Biochemist: The target is a DUF1971 domain-containing protein from Alphaproteobacteria, possibly a single domain of it: MSDPDIQVSRAQPYRSTPIFDENSLPVALRERHDTKPGVWGLIRVLEGRLKLTILDPLYEAILEPDRPGVVIPQQPHFVTPIGAMKMQVDFYKEPPSTEP

The starting binder is a nanobody, numbered sequentially along its chain: QVQLVESGGGVVQPGRSLRLSCAASGSISGIAIMGWYRQAPGKQRELVASIYSDGDSTNYADSVKGRFTISRDNSKNTMYLQMNSLKPEDTAVYYCYALQFSGSDYSYGRARTYWGQGTQVTVSS

Predicted starting complex, target first:
Amino acid sequence: MSDPDIQVSRAQPYRSTPIFDENSLPVALRERHDTKPGVWGLIRVLEGRLKLTILDPLYEAILEPDRPGVVIPQQPHFVTPIGAMKMQVDFYKEPPSTEP
Amino acid sequence: QVQLVESGGGVVQPGRSLRLSCAASGSISGIAIMGWYRQAPGKQRELVASIYSDGDSTNYADSVKGRFTISRDNSKNTMYLQMNSLKPEDTAVYYCYALQFSGSDYSYGRARTYWGQGTQVTVSS
């Protein structure tokens, strides 16, 4: 155990989307898409509920403020608002960690 | 806390196989994703393979597709990486990781990623 990057590594997002609501969420996010190689997505719900659908194979999860979603690099997926909601996606070049 | 212990690394000739294991212990409820990164000397860490805990979805780096297979045995809380047709460029320290959401299987309130100590894989002619 001598690699400093391993011992002190703390993931930080390198980019985040704007905050979207059920009206402003872009069509591209509501349809099958994926992230760039090596890029993880942490989907945060700020208010309300959002359905995350992972594809190939199919897996669905309902996201809420205390229940974020994670997208593995290049994993096909899309999101669907469930009523009024607000959400934001944070992008990471390593697995997300919101606590040290 | 989650503890991850890798094993199965070693020195092999090109074209041979190795199987890595990663055993998870401690407060393991809520682990959503496990996988492997690797780091070669002087290089940045790169994602090798990942697996979702429910649904068995897997993902691989292009450089290992068709040669490496990730799998898991939930009864032993252990993840495996079968590495076939090894090449010198696969030489690296391989790190197991686990991404955990707090709470029950249906709760993703907080995200925390745990790392193993690493296991060396050396492929040399």

Structural biologist: All the structures and binding outcomes here are computational predictions, and none has been measured.

Biochemist: The first round puts phenylalanine in place of the binder's Tyr52, in CDR2. The tyrosine lies against the target's Ile72 and Gln75 and hydrogen-bonds to the backbone of Val70 and Ile72. What happens?

Structural biologist: The substitution is computed to be unfavorable, and no reliable binding arrangement emerges. Phenylalanine keeps the ring but lacks the hydroxyl, so those hydrogen bonds probably help locate the binder. The starting design remains our template, the best so far and the one each substitution is made on and compared with.

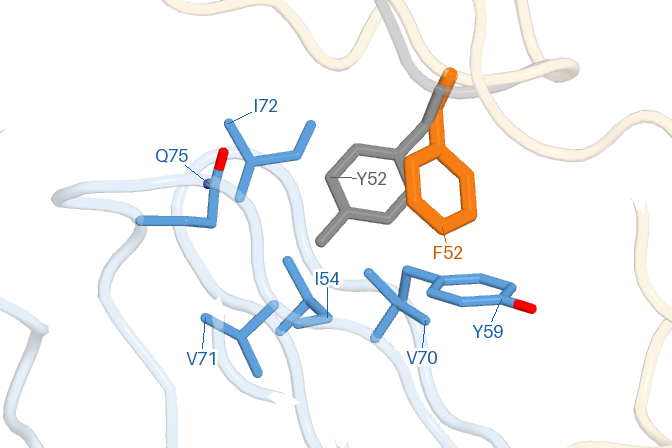
Phenylalanine (new side chain, orange) in place of Tyr52 (old, gray), overlaid on the template's pose near target residues (blue) including Val70, Ile72 and Gln75. Each close-up shows one of several predicted models, with close polar atoms joined by dashes; the text follows the consensus of the predictions, so the two can differ.

Biochemist: What about phenylalanine in place of Ser107, a CDR3 residue that only grazes the target's Asp66 and Arg67?

Structural biologist: It scores level with the template, which stays. The ring finds no lasting partner, and a few contacts elsewhere drop out, including the salt bridge from the binder's Arg110 to the target's Glu99.

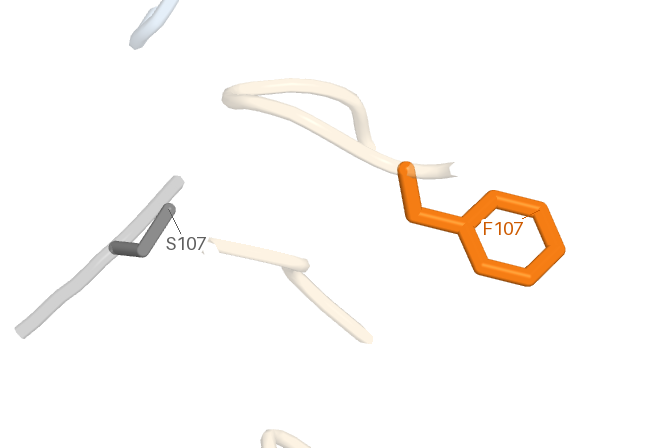
Phenylalanine in place of Ser107, with no target residue close enough to draw.

Biochemist: And proline in place of Tyr52, with its hydrogen bonds to the target's backbone?

Structural biologist: That scores below the template, again without a dependable pose. Proline gives up both ring and hydroxyl and constrains the backbone. The missing hydroxyl is common to both replacements, so we keep tyrosine.

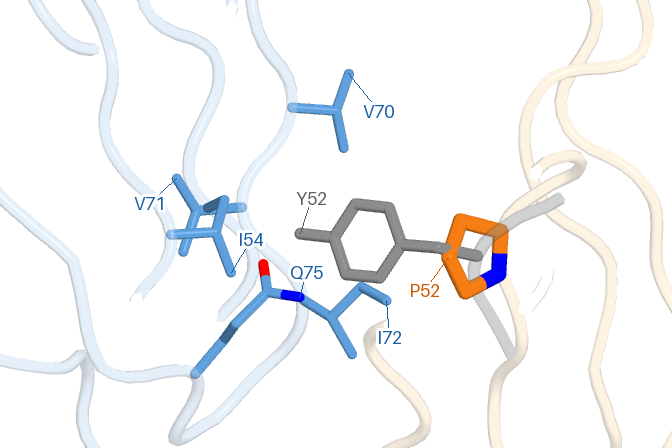
Proline in place of Tyr52, near the target's Val70, Ile72 and Gln75.

Biochemist: Next is valine in place of Ala111, in CDR3. The alanine hydrogen-bonds through its backbone to the target's Thr98.

Structural biologist: The modelled interface improves greatly, and this becomes the template. Valine retains those bonds and adds contact with the target's Pro96. It likely fills nonpolar space that a methyl group cannot, and its branched shape suits an extended backbone paired with another chain.

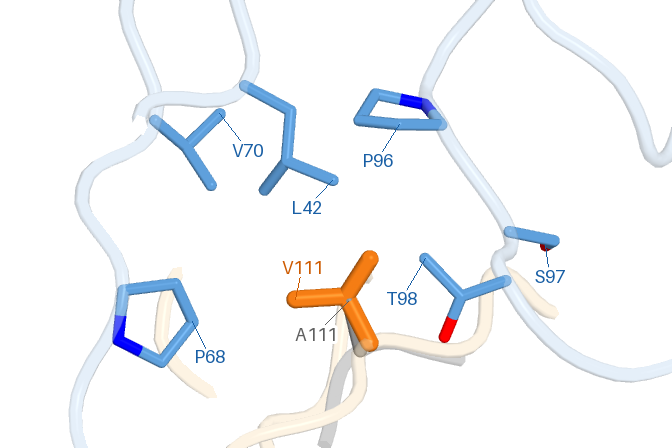
Valine in place of Ala111, near the target's Leu42, Pro96 and Thr98.

Biochemist: Ser50, in CDR2, rests against the target's Ile72. How does valine in place of Ser50 fare?

Structural biologist: It is predicted to destabilize the complex, so serine stays. Valine touches both Ile72 and Trp40 on the target, and Trp40 trades its contact with the binder's Leu47 for one with Leu99. The site may be too tight for a branched side chain.

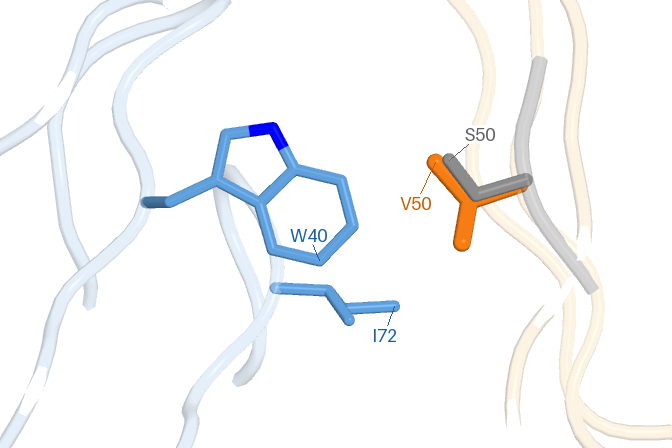
Valine in place of Ser50, beside the target's Trp40 and Ile72.

Biochemist: And arginine in place of Ser50, next to that same Ile72?

Structural biologist: It scores far below the template, and the prediction cannot settle on a pose. A long, charged side chain probably has neither room nor a countercharge on this nonpolar patch.

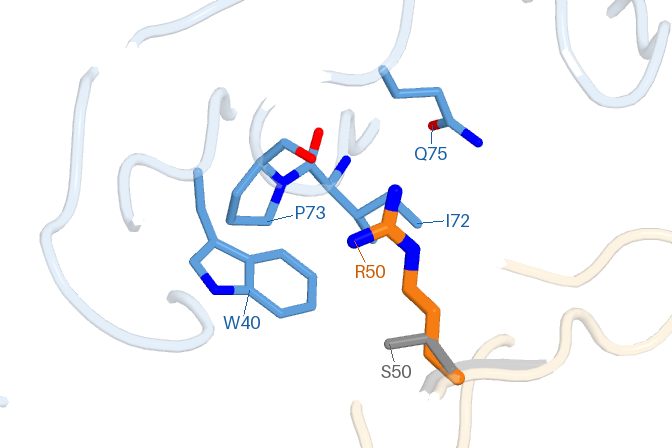
Arginine in place of Ser50, overlaid on the template's pose near the target's Trp40, Ile72 and Pro73.

Biochemist: Then alanine in place of Ser50, again facing Ile72?

Structural biologist: The modelled interface is essentially unchanged in quality, and the template stands. Alanine still touches Ile72, which suggests that small size matters more here than the hydroxyl. The binder's Leu47 loses Trp40 this time too, so that loss hardly explains the valine result.

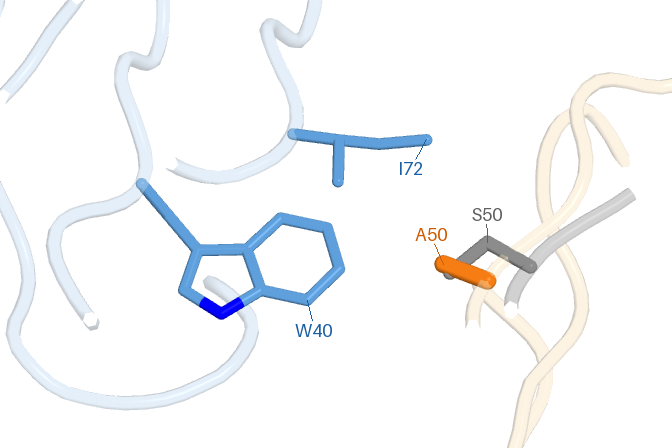
Alanine in place of Ser50, beside the target's Trp40 and Ile72.

Biochemist: Now take phenylalanine in place of Val111, which touches the target's Pro96 and bonds through its backbone to Thr98.

Structural biologist: That is computed to be unfavorable, so valine remains. The ring reaches the target's Leu42, Val70, Pro96, Ser97 and Thr98, and the backbone adds a hydrogen bond to Glu99, while the binder's Leu47 leaves Trp40. More contact need not mean a better fit, and the ring may simply be too large.

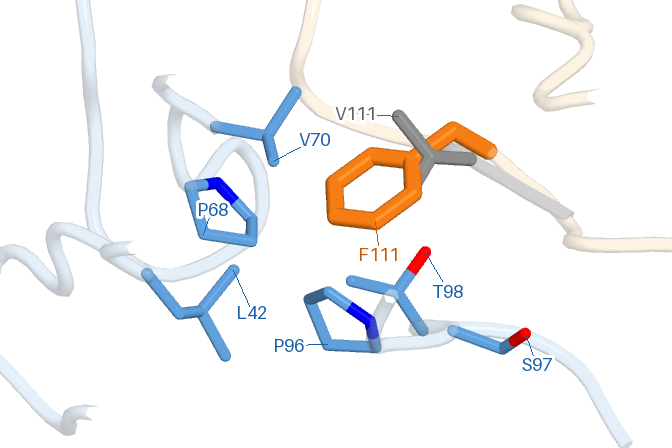
Phenylalanine in place of Val111, near the target's Leu42, Val70 and Pro96.

Biochemist: What of phenylalanine in place of Ile51, a CDR2 residue with no consistent contact with the target?

Structural biologist: It is predicted to stabilize the complex and is carried forward alongside Val111. Phe51 only brushes the target's Ile72, but its neighbor Tyr52 gains contact with the target's Tyr59. The benefit may be indirect, through how CDR2 sits.

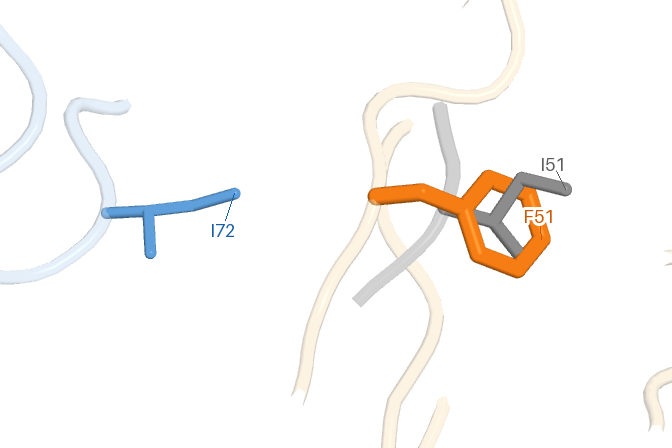
Phenylalanine in place of Ile51, near the target's Ile72.

Biochemist: The next round has threonine in place of Ser104, in CDR3. That serine has no regular partner on the target either.

Structural biologist: It is computed to be neutral and is not kept. Threonine also stays clear of the target, so its extra methyl presumably has little to act on. The binder's Trp115 loses contact with the target's Gln7 at no evident cost.

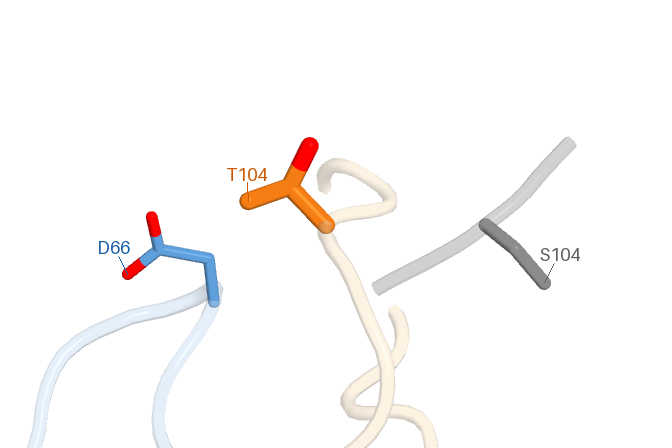
Threonine in place of Ser104, with the target's Asp66.

Biochemist: And proline in place of Arg112? This CDR3 arginine forms a salt bridge with the target's Glu99 and a hydrogen bond to the backbone of Pro100.

Structural biologist: The modelled interface deteriorates sharply, so arginine stays. Proline holds no lasting contact, the binder shifts, and its Ser57, Phe101 and Gly109 lose their contacts with the target's Pro57, Arg67 and Pro65, respectively. Either the lost polar bonds or a backbone distortion beside Val111 could be responsible.

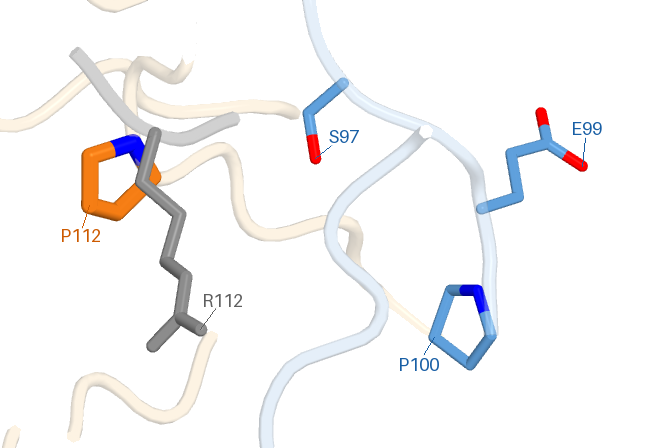
Proline in place of Arg112, near the target's Ser97, Glu99 and Pro100.

Biochemist: In CDR1, Ile33 nestles against the target's Trp40, Val70 and Ile72. What does tyrosine in place of Ile33 do?

Structural biologist: It is computed to be strongly unfavorable, with no trustworthy pose, and is dropped. Isoleucine seems to match this nonpolar cluster closely, whereas a long, flat ring with a polar tip probably cannot fit.

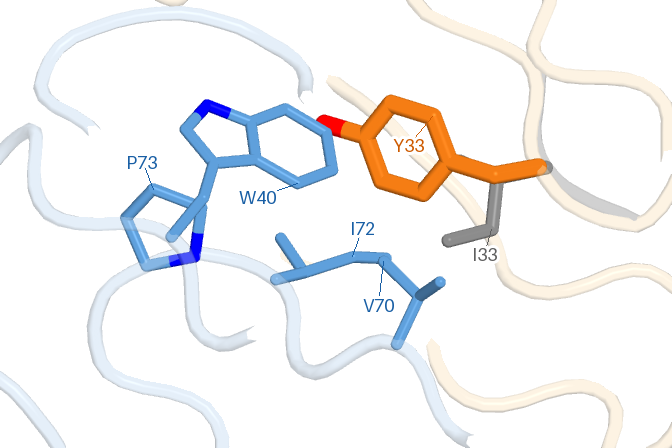
Tyrosine in place of Ile33, overlaid on the template's pose near the target's Trp40, Val70 and Ile72.

Biochemist: Consider alanine in place of Val111. In the current template, valine touches the target's Leu42 as well as Pro96, with its backbone bonded to Thr98.

Structural biologist: The reversion scores far below the template. The backbone bonds survive, but both nonpolar contacts vanish. The binder's Arg110 and Arg112 also lose interactions with the target's Glu99, and Phe101 loses Arg67. Valine, which we keep, may therefore help seat the surrounding loop.

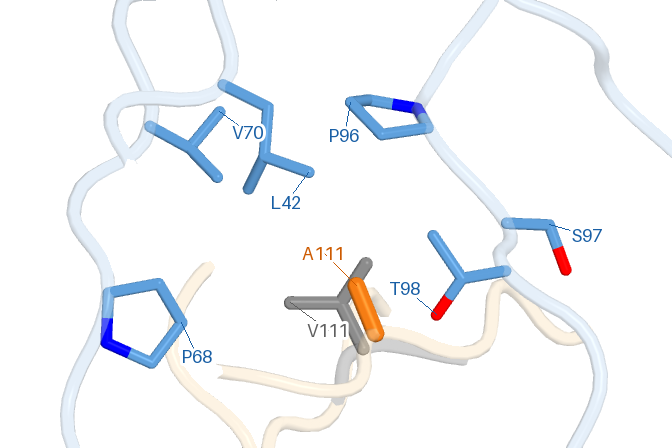
Alanine in place of Val111, near the target's Leu42, Pro96 and Thr98.

Biochemist: How about histidine in place of Phe101, the CDR3 ring lying against the target's Arg67, Pro68 and Val70?

Structural biologist: This scores above the template and replaces it, joining Phe51 and Val111. Histidine keeps only the Pro68 contact, and the binder's Trp115 loses the target's Gln7. The contacts do not explain the gain, though a smaller, more polar ring might suit a partly exposed site.

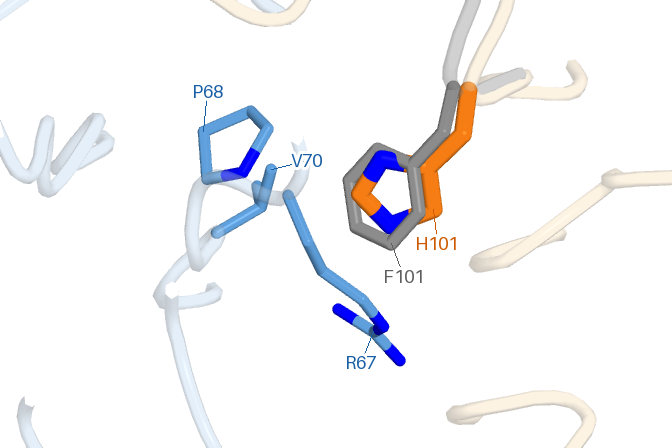
Histidine in place of Phe101, near the target's Arg67, Pro68 and Val70.

Biochemist: Then comes phenylalanine in place of Ala32, a CDR1 residue without a steady target contact.

Structural biologist: It is predicted to leave the complex about as stable, and the template is unchanged. The ring reaches the target's Val70, but the binder's Val111 loses Leu42 and Pro96. The gain and losses may cancel.

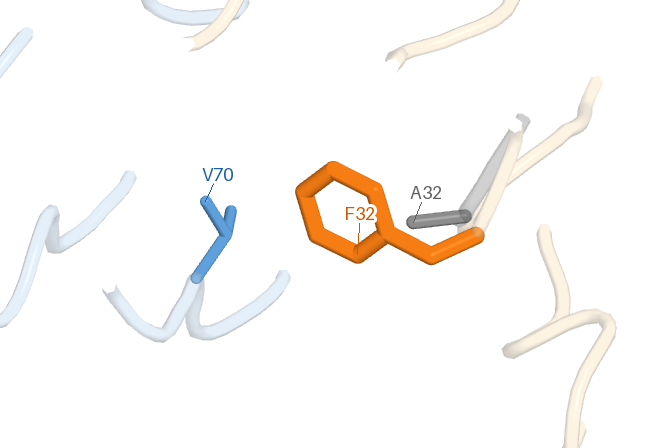
Phenylalanine in place of Ala32, beside the target's Val70.

Biochemist: And proline in place of Ile33, amid the target's Trp40, Val70 and Ile72?

Structural biologist: That is predicted to destabilize the complex severely, so isoleucine stays. Proline touches Trp40 and Ile72 but misses Val70. The binder's Asp54, His101 and Val111 also lose the target's Tyr59, Pro68 and Pro96, respectively. Together with the tyrosine result, this suggests the site depends on isoleucine's shape.

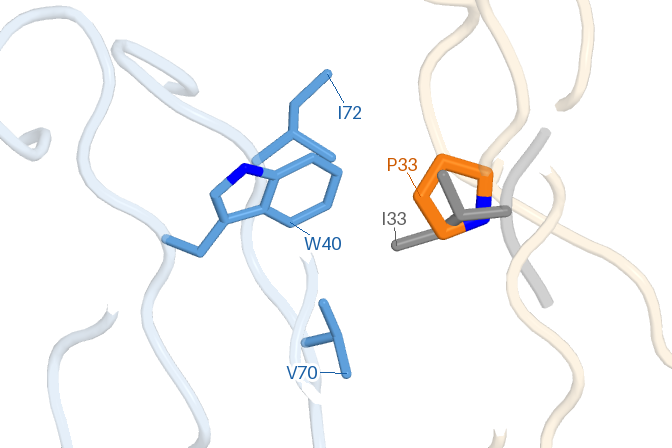
Proline in place of Ile33, beside the target's Trp40, Val70 and Ile72.

Biochemist: What about glutamate in place of Val111, which sits against the target's Leu42 and Pro96 and pairs with Thr98?

Structural biologist: The modelled interface deteriorates drastically, and no credible pose remains. A carboxylate would likely be costly to bury among those nonpolar residues. Valine stays.

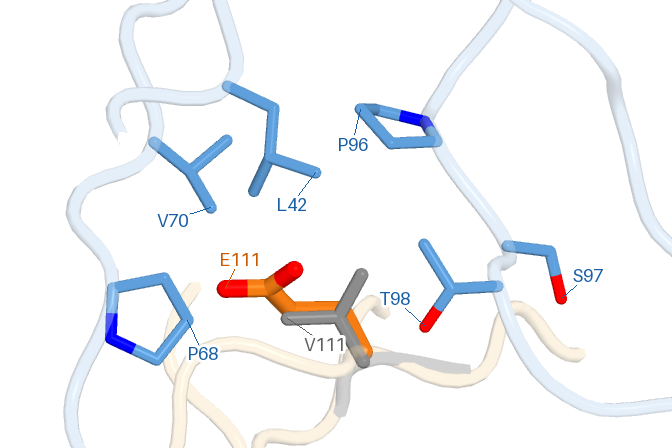
Glutamate in place of Val111, overlaid on the template's pose near the target's Leu42, Pro96 and Thr98.

Biochemist: And leucine in place of Gly109, in CDR3, whose backbone hydrogen-bonds to that of the target's Pro65?

Structural biologist: It scores below the template and is not adopted. Leucine meets the target's Leu42, Arg44, Pro68 and Thr98, and its backbone bonds to Thr98 instead of Pro65. Glycine may allow a loop shape that leucine disrupts.

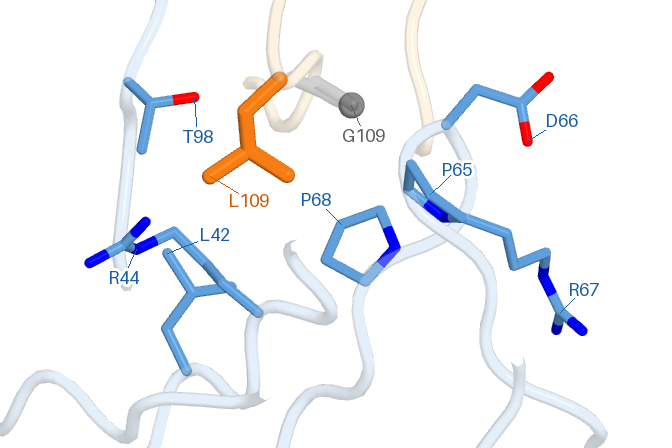
Leucine in place of Gly109, near the target's Leu42, Arg44, Pro65, Pro68 and Thr98.

Biochemist: Which design comes out best overall?

Structural biologist: The one carrying Phe51, His101 and Val111. It scores far above the start, and its interface is predicted with confidence. Its sequence is: QVQLVESGGGVVQPGRSLRLSCAASGSISGIAIMGWYRQAPGKQRELVASFYSDGDSTNYADSVKGRFTISRDNSKNTMYLQMNSLKPEDTAVYYCYALQHSGSDYSYGRVRTYWGQGTQVTVSS

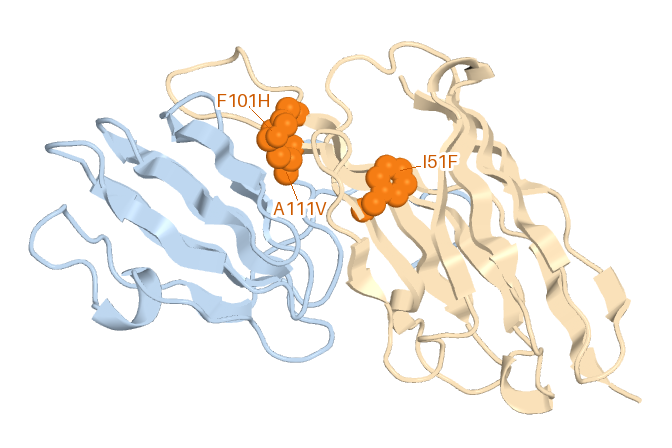
The final complex, with the target pale blue, the binder pale orange and the substituted side chains as orange spheres.

Biochemist: So what does this target want from a binder?

Structural biologist: The predictions favor a close fit to the target's Trp40, Val70 and Ile72. On the binder, that means isoleucine at 33, a small serine or alanine at 50, and tyrosine at 52 to bond with the target's backbone. The binder's Tyr37, Tyr97, Leu99, Thr113 and Trp115 add contacts around the target's Trp40, Pro95 and Pro96, although no round tests them.

They also favor a CDR3 that runs along the target's C-terminal tail, with a medium-sized nonpolar valine at 111, arginine at 112 and a flexible glycine at 109. Phenylalanine at 51 and histidine at 101 help for less certain reasons, while 32, 104 and 107 tolerate the substitutions tried.

The predictions argue against bulk or charge at 50, anything as small as alanine, as large as phenylalanine or as charged as glutamate at 111, and proline at 33, 52 or 112. They also disfavor tyrosine at 33, leucine at 109 and removing the hydroxyl from Tyr52.